The target was a DNA-binding NarL/FixJ family response regulator from Sphingomonas.

Target sequence: MTELTLKGCSILVVEDEYLLAEELSAALAAESVQVVGPAATVEQGTAFLRDTPRLNGAILDVNLRGEPVFDLADMLAEQGVPFMFTTGYDASIIPDRFTHVARYEKPLRMSQIIKTMGQLSYDMKV

Starting minibinder sequence: ESLIKRLLKELGAAASYNGGENIIQEGLPDVLKELVEAGVISEEEAKDKEFQRFLRVAALAFMMPEHYEDIREELQEHYKDNPRYQEIIELVFQ

The predicted pose of the binder on its target:
Amino acid sequence: MTELTLKGCSILVVEDEYLLAEELSAALAAESVQVVGPAATVEQGTAFLRDTPRLNGAILDVNLRGEPVFDLADMLAEQGVPFMFTTGYDASIIPDRFTHVARYEKPLRMSQIIKTMGQLSYDMKV
Amino acid sequence: ESLIKRLLKELGAAASYNGGENIIQEGLPDVLKELVEAGVISEEEAKDKEFQRFLRVAALAFMMPEHYEDIREELQEHYKDNPRYQEIIELVFQ
Repeated sequence: MTELTLKGCSILVVEDEYLLAEELSAALAAESVQVVGPAATVEQGTAFLRDTPRLNGAILDVNLRGEPVFDLADMLAEQGVPFMFTTGYDASIIPDRFTHVARYEKPLRMSQIIKTMGQLSYDMKV
Repeated sequence: ESLIKRLLKELGAAASYNGGENIIQEGLPDVLKELVEAGVISEEEAKDKEFQRFLRVAALAFMMPEHYEDIREELQEHYKDNPRYQEIIELVFQ
């Protein structure tokens, strides 16, 4: 049975809680992921997307302060980059166009995040 | 400046030029070893996963200097009840 793996993937992390952003980044790095970011704003995330030609996935915080992450999600979808959402206790309503997108409520379990990203990012490596 | 600040600043600057968070992950073990040898932290602290995470976040302040104060404030609030971590925050963010 072939294992799904993130080794060699580039994954964007967009999260403005720095301790959580680091925890996500460390979990990805332990899987030999090239972590893009972390980005604390939509502006930073957009710049990373523009500057990373082979982005394999993204993890997007719905509760990002400042502006909604959903414009960035639209850009990722346009480019065929798979992504998932993380949500807080006071989560914003996720638009209907993203009802198919995996989402996990905080507090996050890193093993579940890694598994989901592995499933989402597998086809991009090929 | 304190040894801990110097080492974290060097790590964050290296990460800024060389591929981001992965550089912090790869470089932290050597920073921890040097801090233990200098007597700045204990071996128990160096092995503690929460302490390691704390130092990686502190290094992010030097990788992303536009977020330096936001990172300082988050660490101060999160660890507000830990006098040891508050001591280190003061050494790093002096």

All structures and binding effects described here were computed, and none has been checked by experiment.

The first mutant of the starting design, which served as the template, was H67->R/D70->A. In the binder, loop residue H67 had hydrogen-bonded to target Y18 and Q44 and rested against Y18 and A40, while D70, in helix 5, also lay against Y18. Predicted affinity decreased sharply. R67 still touched Y18 but made neither hydrogen bond, and A70 only grazed the tyrosine. Weaker polar anchoring and looser packing around Y18 probably contributed, although the two substitutions could not be judged separately.

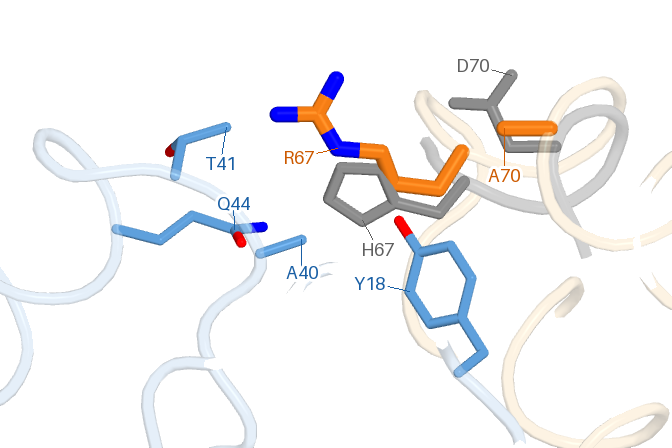
H67->R/D70->A is shown with target Y18, A40, T41 and Q44, with old side chains in gray, new ones in orange and target residues in blue. The close-ups each come from a single predicted structure, whose polar contacts are dashed; the text follows the consensus of the predictions, so the two can differ.

The substitution D70->Y put an aromatic ring in place of the binder aspartate bordering target Y18. Computed binding went down. Y70 lay against Y18 just as the aspartate had, so the contacts did not explain the decline. The carboxylate may have offered a favorable charge near target R65.

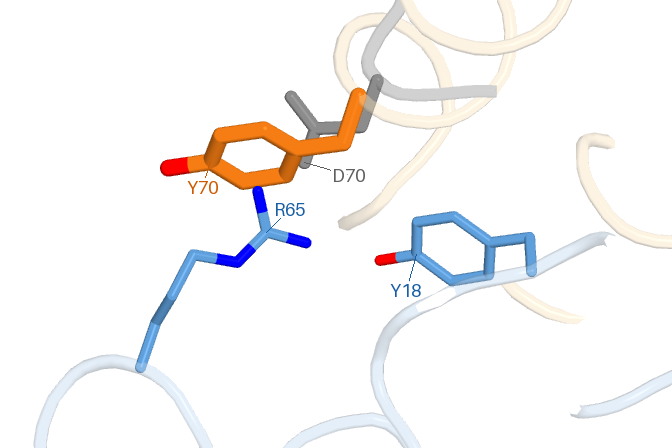
D70->Y is shown with target Y18 and R65.

In N22->H/R56->Q, two polar binder residues were exchanged. N22, in helix 2, had hydrogen-bonded to the backbone of target V33 and V35 and touched Q34, and R56, in helix 4, had formed a salt bridge with target E22. The pair was predicted to impair binding severely. H22 found no lasting contact, Q56 touched E22 without pairing charges, and the binder's E21 and Q25 also lost interactions. An asparagine amide can both donate and accept hydrogen bonds along an exposed backbone, and its removal plausibly loosened helix 2, though neither substitution was tested alone.

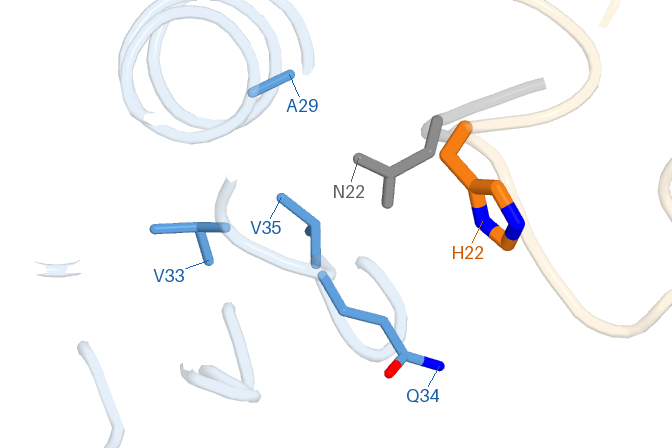
N22->H is shown with target A29, V33, Q34 and V35.

The mutant M64->I/E74->V introduced two β-branched side chains. The binder's loop residue M64 had leaned on target Y18, while E74, in helix 5, had lain along target E17, Y18 and L19 and hydrogen-bonded to the backbone of the latter two. Computed binding fell steeply. I64 left Y18 and merely brushed P38 and Q44, and V74 retained only the Y18 contact. Isoleucine may have lacked the reach of methionine, or valine may have suited the helix and the nearby polar backbone poorly.

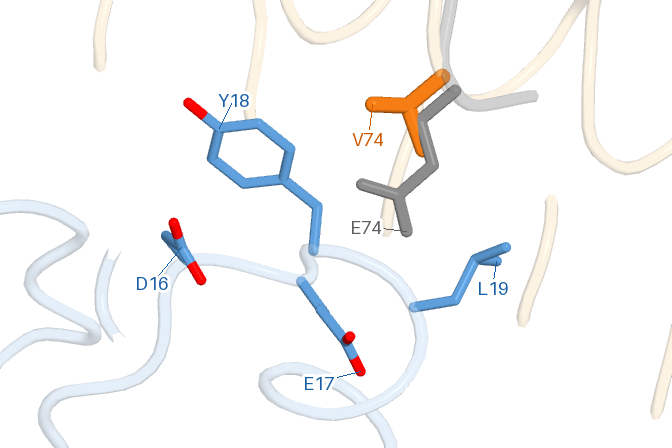
E74->V is shown with target D16, E17, Y18 and L19.

With Q25->E/D70->N, an amide became an acid and an acid became an amide. Binder Q25, in helix 2, had hydrogen-bonded to target E22 and covered A26 and A29, and D70 had flanked target Y18. A large decrease in affinity was predicted. N70 stayed against Y18, but E25 kept only a faint contact with A29, and binder E21 and N22 lost their interactions with target V35. Repulsion between the new glutamate and target E22 was a likely factor, with the share of D70->N unresolved.

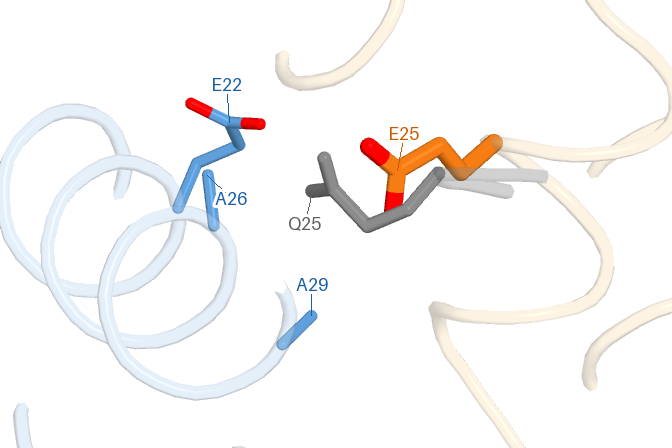
Q25->E is shown with target E22, A26 and A29.

The substitution L60->F enlarged a residue in the binder's helix 4 that had scarcely reached target Y18. It was predicted to boost binding. The phenyl ring settled against target Y18, E22 and P38, apparently filling space that leucine had left open. Aromatic rings commonly pack well against both tyrosine and proline. This mutant became the template.

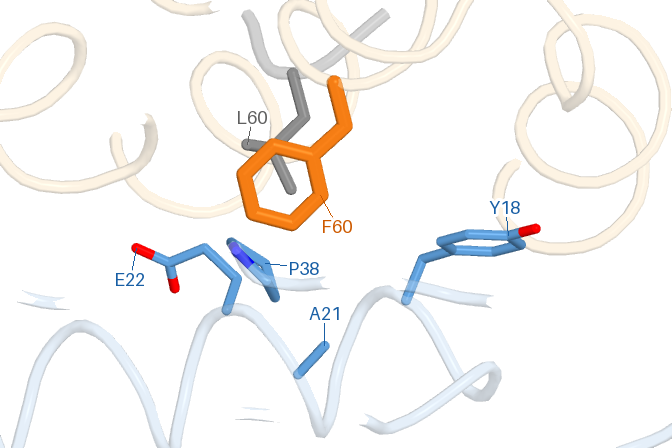
L60->F is shown with target Y18, A21, E22 and P38.

In D70->Q/I71->M, adjacent binder residues in helix 5, both in contact with target Y18, were lengthened. Predicted affinity dropped markedly. M71 still met Y18, whereas Q70 lost that contact and only skimmed target R65. Binder N22, Q25 and H67 each gave up an interaction as well. Every mutant lacking D70 had now fared worse, suggesting a preference for the short acidic side chain, although methionine could also have disturbed the fit here.

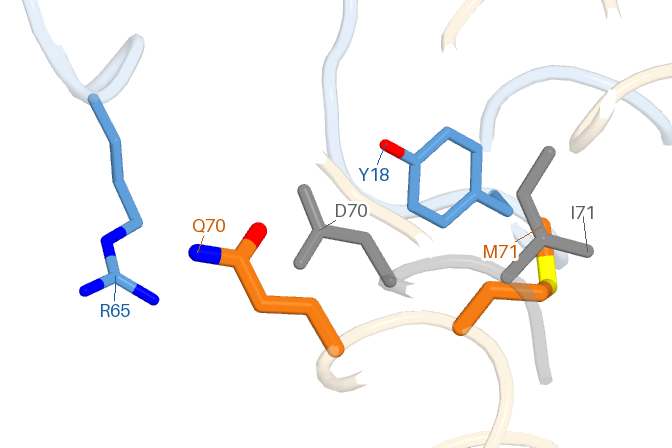
D70->Q/I71->M is shown with target Y18 and R65.

The mutant I23->T/H67->N combined a substitution at binder I23, a helix 2 residue with no persistent target contact, with another at H67. In the current template, that histidine had hydrogen-bonded to target Y18 and touched both Y18 and A40. Computed binding went up. T23 remained out of contact, while N67 gave up A40 but hydrogen-bonded to both Y18 and Q44. A compact amide seemed to fit between these polar groups in a way the long arginine had not, though an indirect effect of T23 remained possible. Both substitutions were carried into the template.

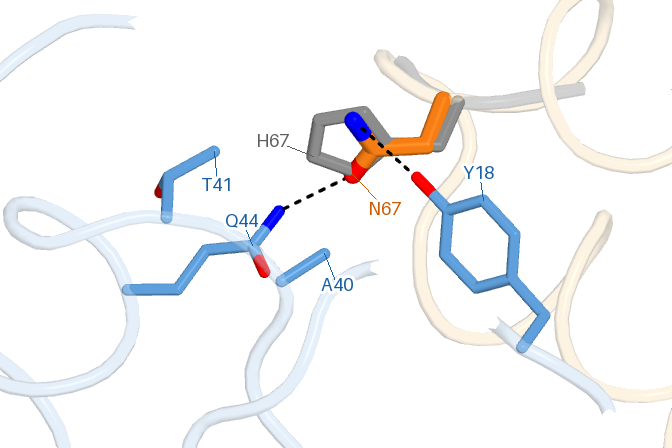
H67->N is shown with target Y18, A40, T41 and Q44.

Next came E21->Y/Q86->L. Binder E21, in helix 2, had touched target S25 and V35 and shared a backbone-to-backbone hydrogen bond with G37, but its negative charge sat close to target E22. Binder Q86, in helix 6, had no regular contact with the target. Predicted affinity increased. Y21 preserved the backbone bond, hydrogen-bonded to E22 and spread across E22, S25, A26, A29 and V35, while L86 stayed clear of the target. Relief of repulsion and broader packing at position 21 offered the likeliest explanation, though the tyrosine was not tested alone. The template acquired both substitutions.

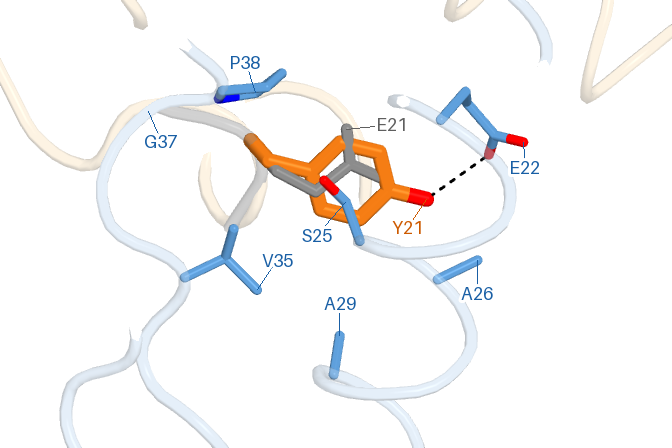
E21->Y is shown with target E22, S25, A26, A29, V35, G37 and P38.

The mutant Y21->I/F60->Y altered both recently introduced rings. Binder Y21 had spanned the target surface from E22 to V35, and F60 had rested against target Y18, E22 and P38. These substitutions were predicted to diminish binding. I21 touched only S25, V35 and P38, and Y60 only E22, while binder E66 lost its hydrogen bond to target Q44. Isoleucine probably covered too little surface, and the added hydroxyl may have displaced the ring at position 60. Either could have caused the decline.

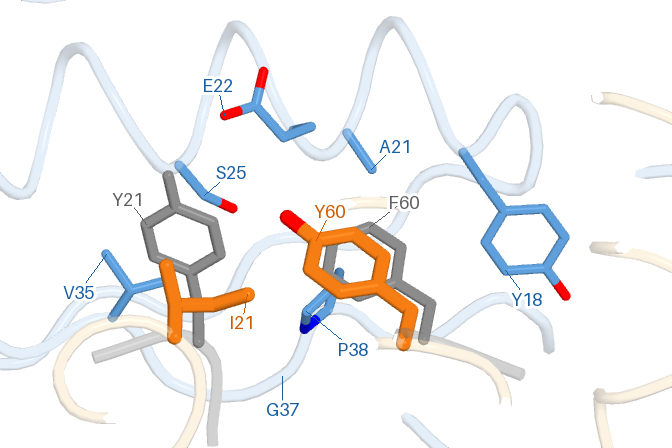
Y21->I/F60->Y is shown with target Y18, A21, E22, S25, V35, G37 and P38.

The substitution R53->E reversed a charge in the binder's helix 4. The arginine had formed salt bridges with target E22 and E23, touched L19 and E22, and hydrogen-bonded to the L19 backbone. Predicted affinity was essentially unchanged, and the template was kept. E53 touched only E22, despite their like charges, and binder N22 gained a hydrogen bond to target Q34. The contacts did not readily explain this tolerance, but salt bridges exposed to water often contribute little net energy.

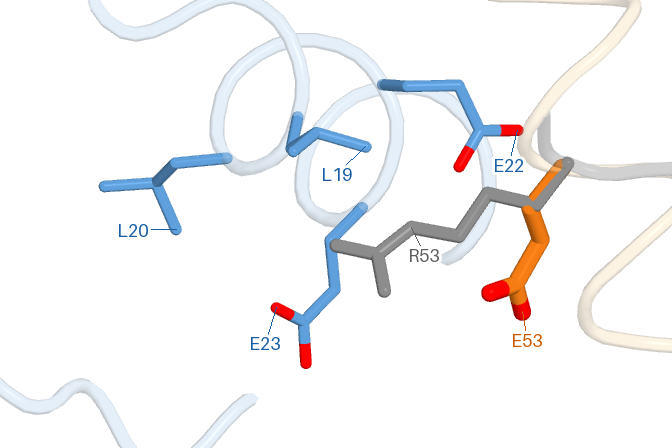
R53->E is shown with target L19, L20, E22 and E23.

In G20->H/R53->L, the same arginine, with its links to target L19, E22 and E23, was replaced along with a binder loop glycine that had lightly touched target G37. Computed binding held steady, so neither substitution was adopted. H20 hydrogen-bonded to target Q34 and lay along Q34, V35 and V36, and its neighbors formed additional backbone bonds. L53 contacted only E22. Gains might have offset losses, but given the previous mutant, both positions may simply have been permissive.

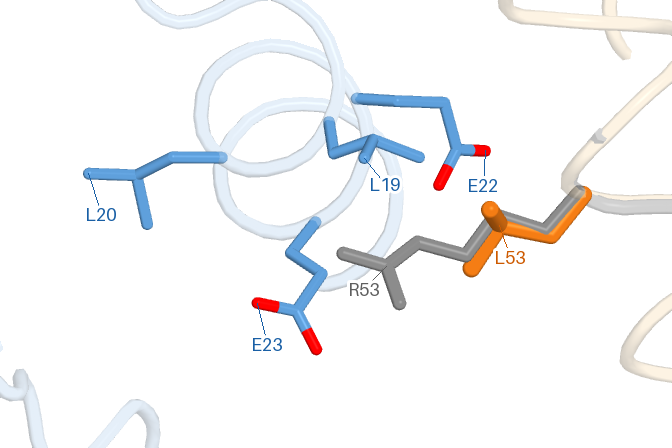
R53->L is shown with target L19, L20, E22 and E23.

The mutant Y21->F/R56->M removed two of the binder's polar links to target E22, the hydrogen bond from Y21 and the salt bridge from R56. No appreciable change in affinity was predicted, and the template stood. F21 reproduced the tyrosine's packing and its backbone bond to G37, and M56 still lay against E22. Shape therefore appeared to matter more than hydroxyl or charge at these positions. By inference, the earlier N22->H/R56->Q mutant had probably suffered from more than a missing salt bridge.

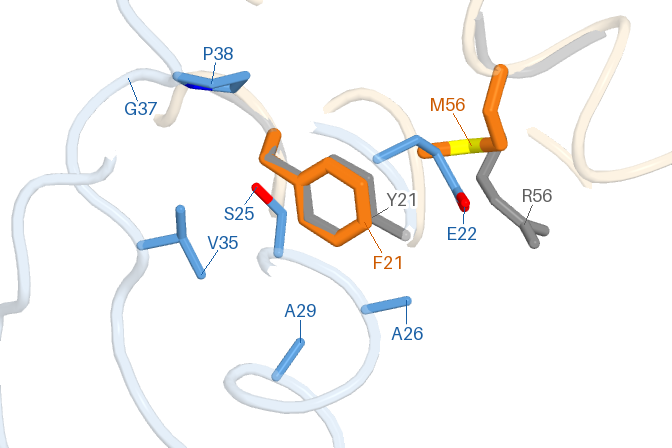
Y21->F/R56->M is shown with target E22, S25, A26, A29, V35, G37 and P38.

The substitution E74->D shortened the binder glutamate that had run along target E17, Y18 and L19 and bonded to the backbone there. Computed binding stayed about level, and the glutamate was retained. D74 touched only Y18 and made neither backbone hydrogen bond, implying that those bonds were dispensable. Valine had been left with the same contact, so the earlier loss with M64->I/E74->V more likely arose from position 64 or from valine's branched, nonpolar character.

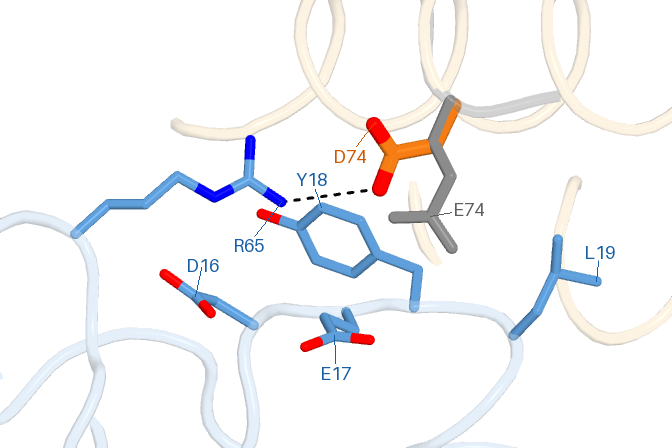
E74->D is shown with target D16, E17, Y18, L19 and R65.

With E74->Q, the same binder side chain beside target E17, Y18 and L19 kept its length but lost its charge. This was predicted to have little effect on binding, and the template again remained. Q74 touched Y18 and hydrogen-bonded to the backbone of target D16 and Y18, while binder D70 gained a hydrogen bond to Y18. The position seemed to accept several polar side chains, charged or neutral.

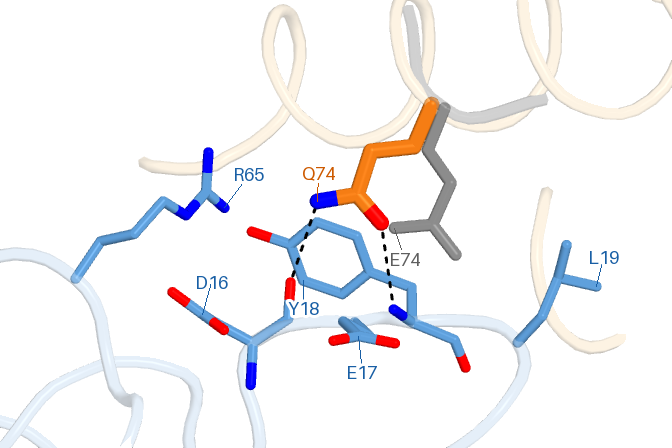
E74->Q is shown with target D16, E17, Y18, L19 and R65.

The mutant Y21->K/R56->Y exchanged the positions of a ring and a positive charge in the binder. Y21 had covered target E22, S25, A26, A29 and V35, and R56 had paired with E22. Binding was predicted to be greatly impaired. K21 touched only V35 and formed no salt bridge with E22. Y56 lay against E22, but binder F60 lost that contact and M64 shifted from target Y18 to Q44. Loss of the broad ring at 21, perhaps compounded by crowding at 56, was the probable cause.

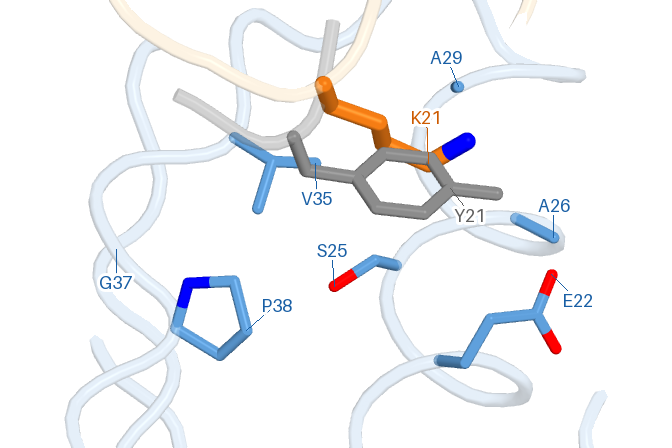
Y21->K is shown with target E22, S25, A26, A29, V35, G37 and P38.

The best design overall was thus the template carrying E21->Y/I23->T/L60->F/H67->N/Q86->L. Its predicted affinity was far higher than that of the starting design, and its interface was modeled with confidence.

Final sequence: ESLIKRLLKELGAAASYNGGYNTIQEGLPDVLKELVEAGVISEEEAKDKEFQRFLRVAAFAFMMPENYEDIREELQEHYKDNPRYLEIIELVFQ

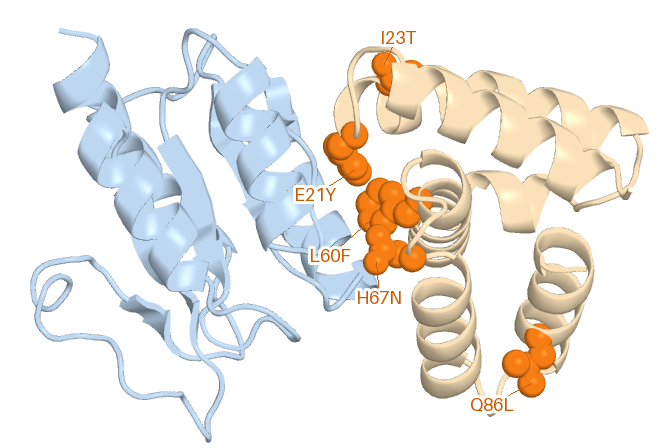
The final complex is shown with the target in pale blue, the binder in pale orange and side chains that differ from the start as orange spheres.

The predictions favored a binder that enclosed target Y18 and covered the neighboring helix surface with aromatic rings. Phenylalanine at binder position 60, bridging target Y18, E22 and P38, was the one gain traced to a single substitution. The better designs also had tyrosine or phenylalanine at 21, asparagine at 22 against the target backbone, and asparagine at 67 between target Y18 and Q44. Binder V57, M64, D70 and I71 completed the packing around Y18, and L75 and H78 covered target L19, although of these only D70 was varied alone.

The charged contacts of binder positions 53, 56 and 74 appeared less important: 53 tolerated glutamate or leucine, 56 methionine, and 74 aspartate or glutamine. The predictions argued against replacing D70 and, on the weaker evidence of paired substitutions, against acids at 21 or 25 near target E22, nonaromatic residues at 21, histidine at 22, tyrosine at 56 or 60, arginine at 67, and β-branched side chains at 64 and 74.